User: The target is a DUF1488 domain-containing protein from Paraburkholderia sp. PGU19: MAASNELRIMRRGGDLFFNHVYDDTILMIQVTHECLADVFGSEGAPDQDVKTLQANLSAIVKVATEKALRGEASPIRVTVADF

The starting binder is a nanobody: QVQLVETGGGSVQAGDSLTLSCAASERTDSTVAVGWYRQVPGKEREPVAALYLRTGITNYADSVEGRFTISRDNAKNTMYLRMSSLKPEDTAVYYCAARQRGGGSGTKFYWGQGTQVTVSS

In silico complex, binder last:
Amino acid sequence: MAASNELRIMRRGGDLFFNHVYDDTILMIQVTHECLADVFGSEGAPDQDVKTLQANLSAIVKVATEKALRGEASPIRVTVADF
Amino acid sequence: QVQLVETGGGSVQAGDSLTLSCAASERTDSTVAVGWYRQVPGKEREPVAALYLRTGITNYADSVEGRFTISRDNAKNTMYLRMSSLKPEDTAVYYCAARQRGGGSGTKFYWGQGTQVTVSS
């Protein structure tokens, strides 16, 4: 199974979206532009935001997974408030 | 300006434990996260561990998960990296870092000078 070999990141409205497989479930995760800038230090250019997401992916996925386990529906929004 | 000072580096044998400390010169409410990075010559600095101060969330690189623990002593403005089951691959210069909210330009990174950790077979 190769579903997680390549991370496909989509940009919509300044936010980044990607799918993550956990426990045989697909989560759609939305990371706000503000979170990338204010928590993780992105300078705001689209390429910078993508690189910032990739560099902090495990922290983002950890938060999103916890929110999903508490019952939050997709897309799971990861925001400044989660950090 | 916050200054960060690492201590605790040194030479150890594979399988040993070592604890790094990072003292901050002052407390600041603008600090979002603190963490440890490491760098091997010829490679880019890579994240090792992070602690997000508002929530207490910790995060670790896959290569150190289960072996390293980041923690903080609130009273002393000091954070720690406890490293156990050390491997030769952990040999690097370790940097502590603080990430602070910047005024209008995102977060700002502050770095220590680094401390060498060497793990022999």

Where do they meet?

Model: The site is mostly helical, spanning target residues A37 to G41, A55 to V63 in part, and V80 to F83. Numbering runs sequentially along each chain, without an antibody scheme. Structures and outcomes alike are computed, not measured, and reflect how a model rates each variant's interface.

The binder's V32, in CDR1, touches target V39. CDR2 reaches from target V39 and F40 across to S58, A59, K62, A81 and F83, while CDR3 meets target V39 to G41. Each mutant is built on the running best and compared with it.

User: What does R54F do to the binder?

Model: It makes a far poorer predicted binder. R54, in CDR2, hydrogen bonds to the backbone of target A81 and lies against A81 and F83. A phenylalanine side chain cannot make that bond, which may explain why the mutant has no reliable placement.

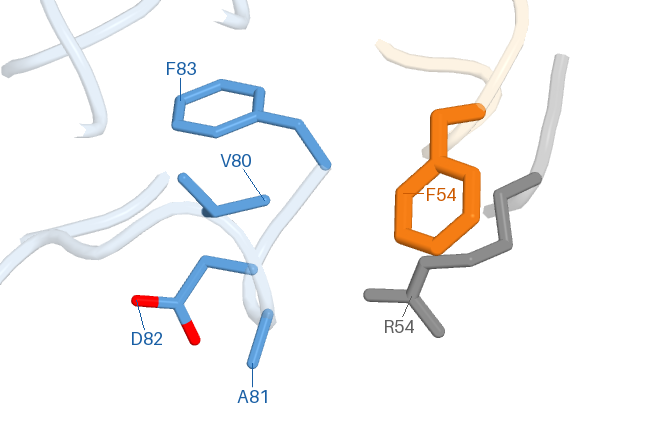
R54F near target V80, A81, D82 and F83, with the old side chain gray, the new one orange and target residues blue. These views use one predicted model apiece and draw its polar contacts as dashes; the text goes by what most predictions agree on, which may be fewer bonds.

User: And G106I, in CDR3?

Model: Predicted affinity is much lower. G106 only grazes target A37, and with isoleucine the binding mode becomes uncertain. The loop may need glycine's small size or backbone flexibility.

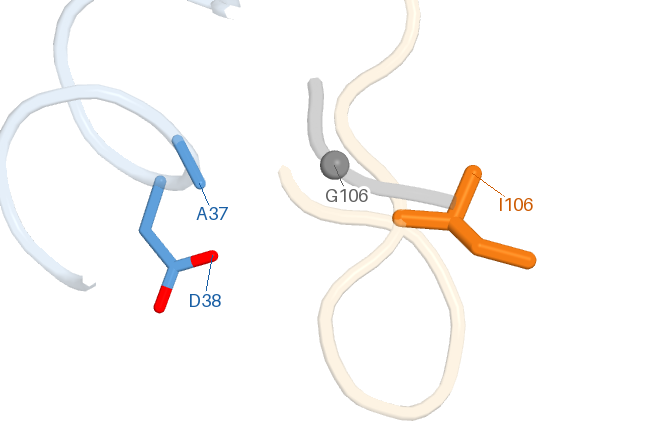
G106I beside target A37 and D38.

User: How does R99I fare?

Model: It ranks far worse. R99, in CDR3, hydrogen bonds to the backbone of target V39 and rests on F40. Isoleucine is shorter and has no side-chain donor, a plausible reason that no dependable complex emerges.

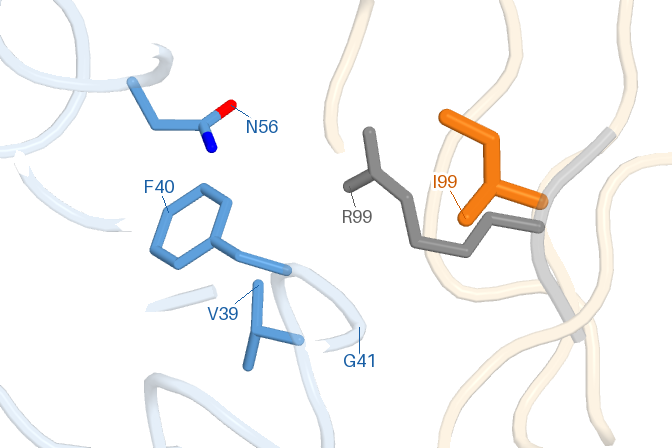
R99I with target V39, F40, G41 and N56.

User: What about T107L, also in CDR3?

Model: Predicted binding is improved, and this becomes the running best. Threonine touches only target G41, whereas leucine spreads across D38, V39, F40 and G41. The larger nonpolar side chain probably covers this patch better, although the binder's Y52 loses contact with target A59.

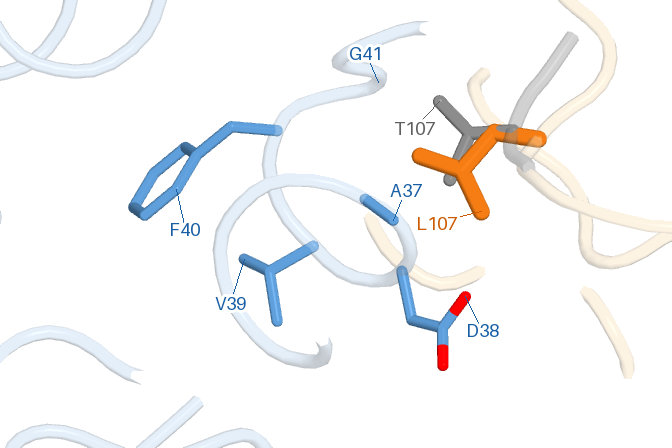
T107L against target A37 through G41.

User: What happens with L107Y?

Model: This is expected to be a much weaker binder. Leucine's fit along target D38 to G41 gives way to an uncertain pose. Tyrosine's long, rigid ring may be too bulky for the space, so leucine stays.

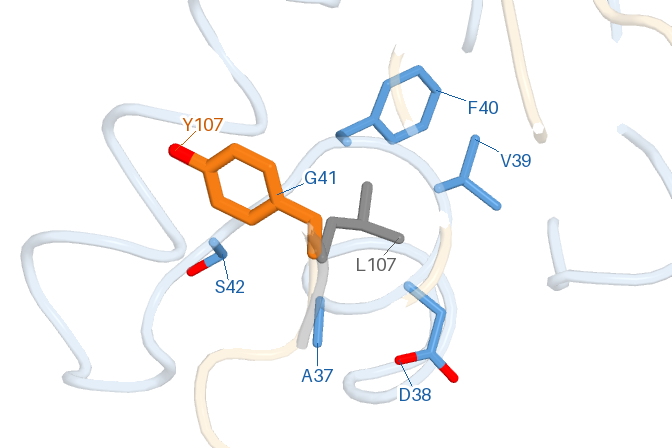
L107Y alongside target A37 through S42.

User: And N59R, in CDR2?

Model: The mutant ranks far worse. The binder's N59 hydrogen bonds to target S58 and sits against S58 and A59. With arginine, the nanobody has no trustworthy position. A compact amide likely suits this helix face better than a long cation near target K62.

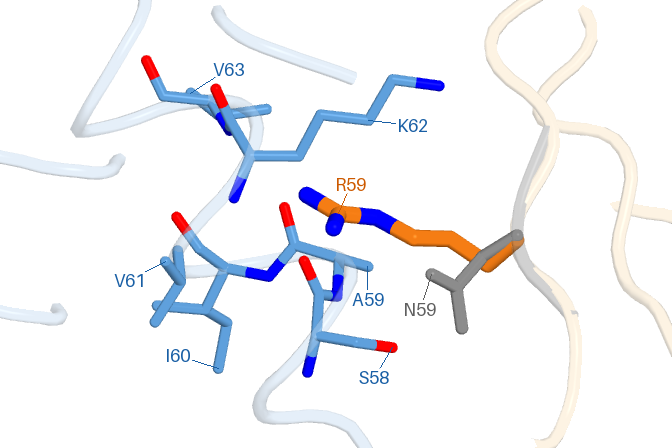
N59R laid onto the earlier design's pose, with target S58 through V63.

User: What does R99Y give?

Model: A far poorer predicted binder, without a well-defined pose. In the running best, R99 still hydrogen bonds to the backbone of target V39. Tyrosine can donate a hydrogen bond, but taken with R99I, this suggests that arginine's reach, geometry or charge matters.

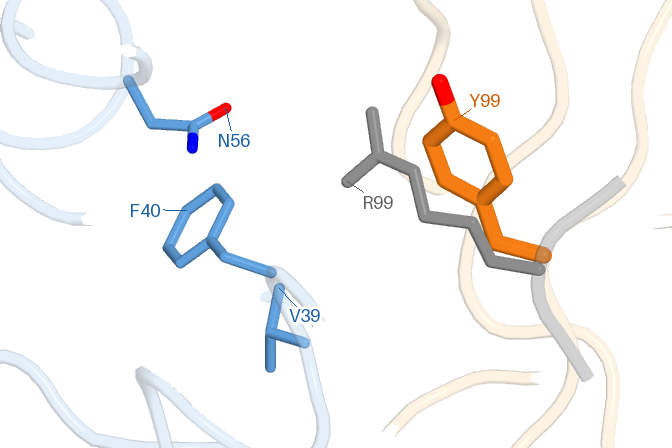
R99Y near target V39, F40 and N56.

User: How about L107I?

Model: Predicted affinity is higher, making this the running best. Isoleucine keeps leucine's contacts with target D38, F40 and G41 but drops V39, so the contacts alone don't explain the gain. Branching closer to the backbone may fit the surface better or steady the loop.

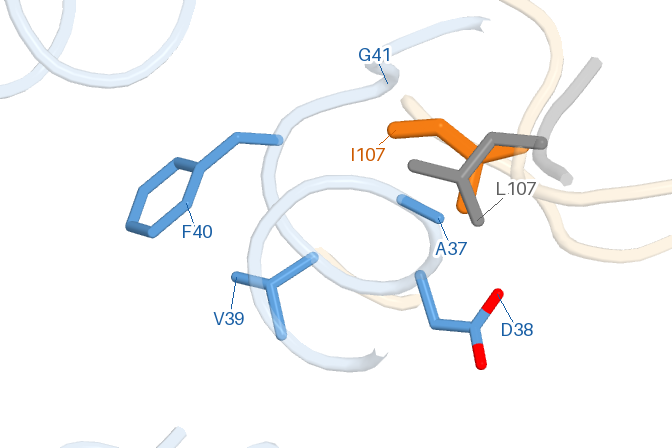
L107I against target A37 through G41.

User: What is the effect of I57K, in CDR2?

Model: Predicted binding is sharply reduced. I57 only brushes target V63 and D82, yet the lysine mutant cannot be placed with confidence. Isoleucine may support the shape of CDR2, or a positive charge may sit badly near target K62.

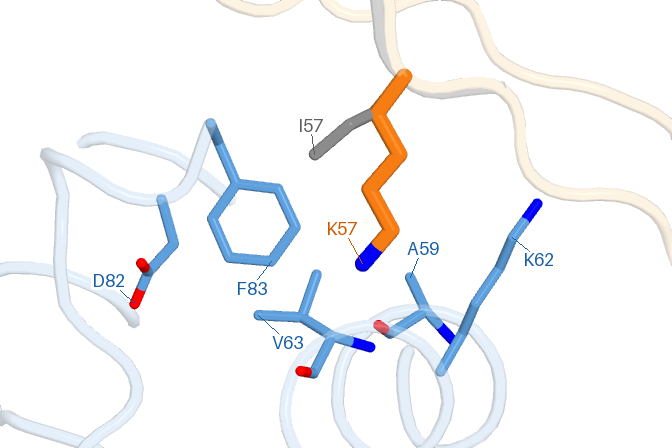
I57K laid onto the earlier design's pose, with target A59, K62, V63, D82 and F83.

User: And T55K, in the same loop?

Model: It ranks worse. Here T55 lies against target F83 and hydrogen bonds to its backbone. Lysine touches D82 and F83, and the bond to F83 now comes from the binder's main chain. Threonine's short hydroxyl side chain seems the better match for the end of the target chain, even with acidic D82 nearby.

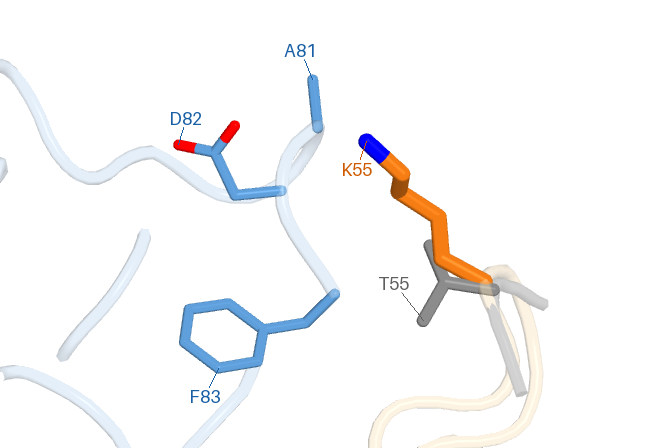
T55K beside target A81, D82 and F83.

User: What comes of I57P?

Model: A much weaker binder is expected. The light contact of I57 with target V63 and D82 is replaced by an unresolved binding mode. Proline restricts the backbone and removes its amide hydrogen. Since lysine also fares poorly, isoleucine may be helping to hold the loop's shape.

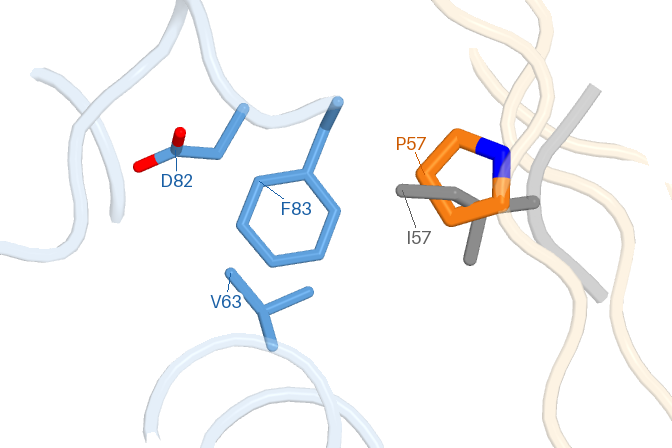
I57P near target V63, D82 and F83.

User: How does R54Y compare?

Model: Its predicted affinity is far lower. Tyrosine still lies against target A81 and F83 and gains a main-chain hydrogen bond with F83, but arginine's bond to the A81 backbone is gone. Together with R54F, this suggests that an aromatic ring cannot replace arginine's polar interaction.

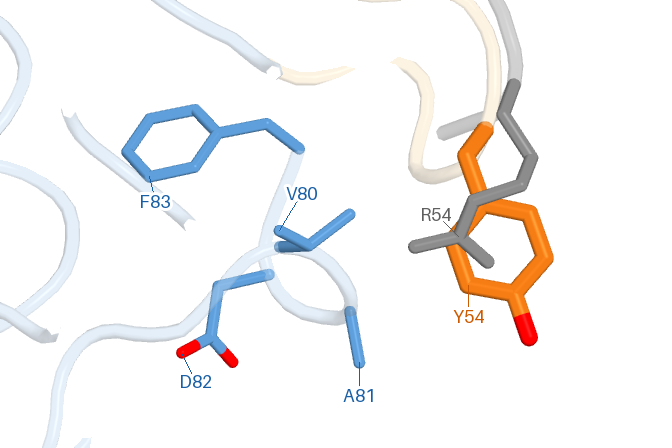
R54Y with target V80 through F83.

User: What about Y52R, in CDR2?

Model: That ranks far worse, and its placement is unreliable. Y52 nestles against target V39, F40 and F83. This hydrophobic cluster suits an aromatic ring, and burying a charge there is probably costly.

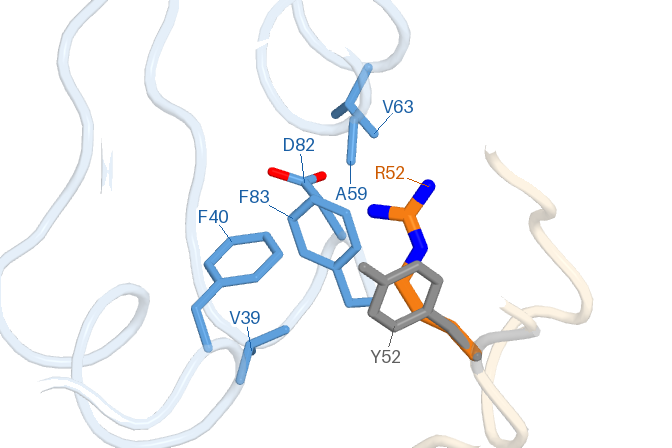
Y52R laid onto the earlier design's pose, with target V39, F40, A59, V63, D82 and F83.

User: And T58D, further along CDR2?

Model: It is a better predicted binder and takes over as the running best. Aspartate keeps threonine's backbone hydrogen bond to target K62 and adds a salt bridge with that lysine, the likely source of the gain. Elsewhere, the binder's Y52 regains target A59, while R54 no longer rests against target A81.

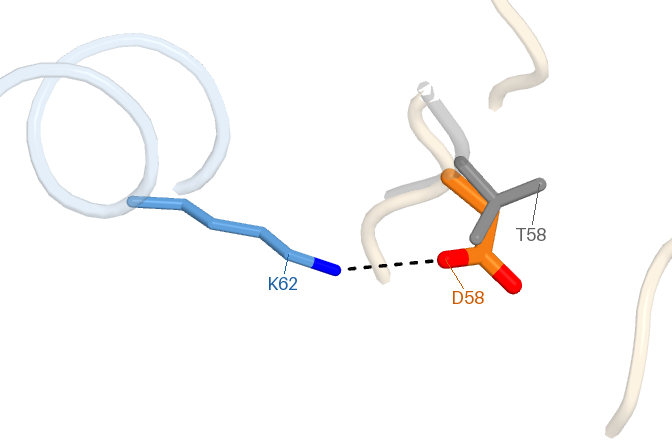
T58D facing target K62.

User: What does G106Y do?

Model: Predicted binding is greatly reduced. In the running best, the backbone of G106 hydrogen bonds to target D38. Tyrosine makes no persistent contact, and the neighbouring I107 loses target F40. The ring may keep CDR3 from lying close to the target.

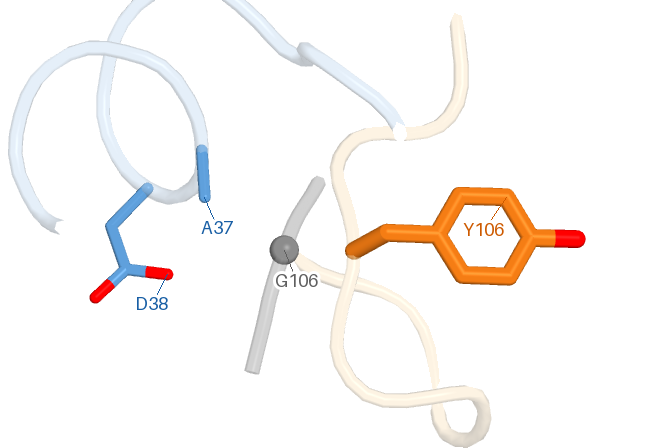
G106Y near target A37 and D38.

User: And G106L?

Model: Predicted affinity is again much lower. Glycine's bond to target D38 disappears, leucine finds no lasting partner, and I107 loses target F40. Isoleucine, tyrosine and leucine all point to a position with little tolerance for bulk.

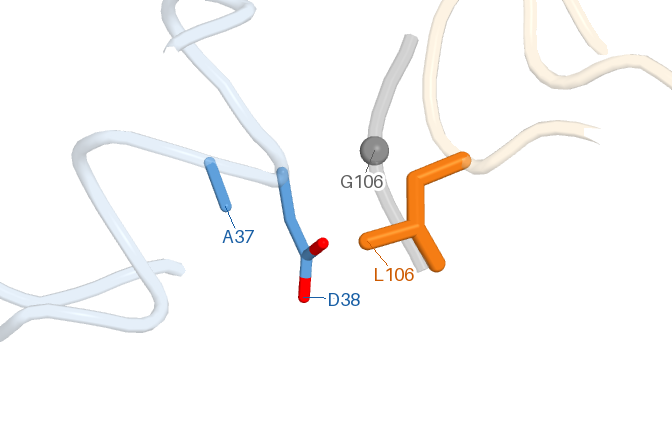
G106L near target A37 and D38.

User: How does Y52M fare?

Model: It is expected to be a far weaker binder. Y52 now touches target V39, F40, A59 and F83, whereas methionine yields no convincing pose. Since this nonpolar replacement fares poorly as arginine does, the cluster probably needs tyrosine's broad, rigid shape.

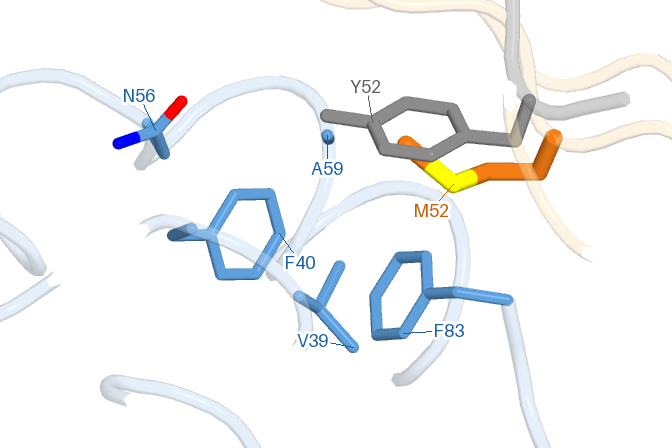
Y52M among target V39, F40, N56, A59 and F83.

User: What about R101V, in CDR3?

Model: The mutant ranks far worse. R101 only skims target D38 and V80, and valine holds no stable contact. R54 recovers its packing against target A81, but G106 loses its bond to target D38 and I107 loses target F40. Arginine may help position CDR3, perhaps through attraction to D38.

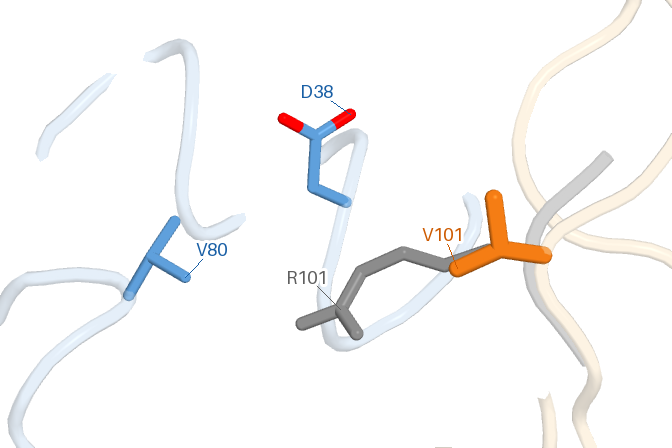
R101V with target D38 and V80.

User: And I107G?

Model: It is a much poorer predicted binder. Isoleucine's contacts with target D38, F40 and G41 vanish, and the nanobody shifts. G106 loses its bond to target D38, while R54 gains one to the backbone of target V80. The side chain at 107 appears to anchor CDR3.

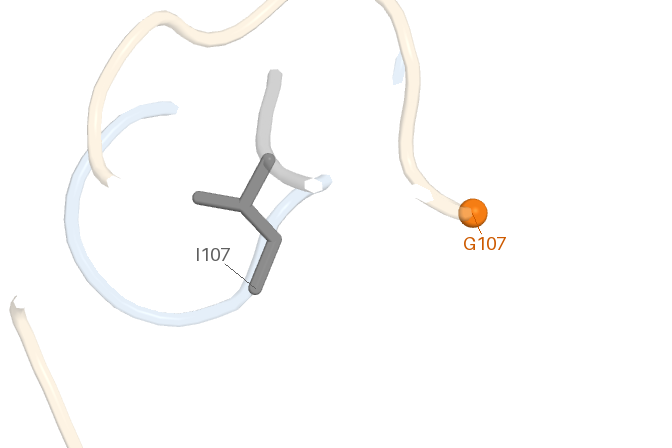
I107G, with the old binder laid onto the new pose and no target residue drawn.

User: Which design is best overall?

Model: The one carrying T58D and T107I, the latter reached by way of leucine. It ranks far better than the start, and its predicted interface is confident.

Its sequence is: QVQLVETGGGSVQAGDSLTLSCAASERTDSTVAVGWYRQVPGKEREPVAALYLRTGIDNYADSVEGRFTISRDNAKNTMYLRMSSLKPEDTAVYYCAARQRGGGSGIKFYWGQGTQVTVSS

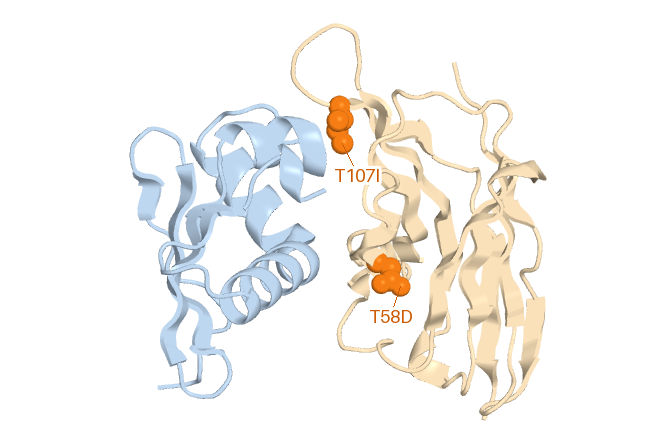
The whole final complex, with the target pale blue, the binder pale orange and side chains that differ from the start as orange spheres.

User: So what does this target want from a binder?

Model: The predictions favor hydrophobic packing ringed by well-placed polar bonds. Binder Y52 supplies an aromatic ring against target V39, F40, A59 and F83. Position 107 does best with a medium-sized, branched aliphatic side chain, especially isoleucine, over target D38, F40 and G41. An aspartate at binder position 58 complements target K62.

Around these, the predictions favor arginines at 54 and 99 to reach the backbone of target A81 and V39, compact T55 against target F83, and N59 bonding to target S58. Glycine at 106 hydrogen bonds through its backbone to target D38. Binder S105 also bonds to D38, and V32 touches target V39, though neither is tested by a change.

They disfavor bulk at 106, tyrosine or glycine at 107, arginine or methionine at 52, the aromatic or aliphatic replacements tried for R54 and R99, and positive charges at 55, 57 or 59. Light contact is no sign that a position is free to vary: the predictions also favor keeping I57 and R101.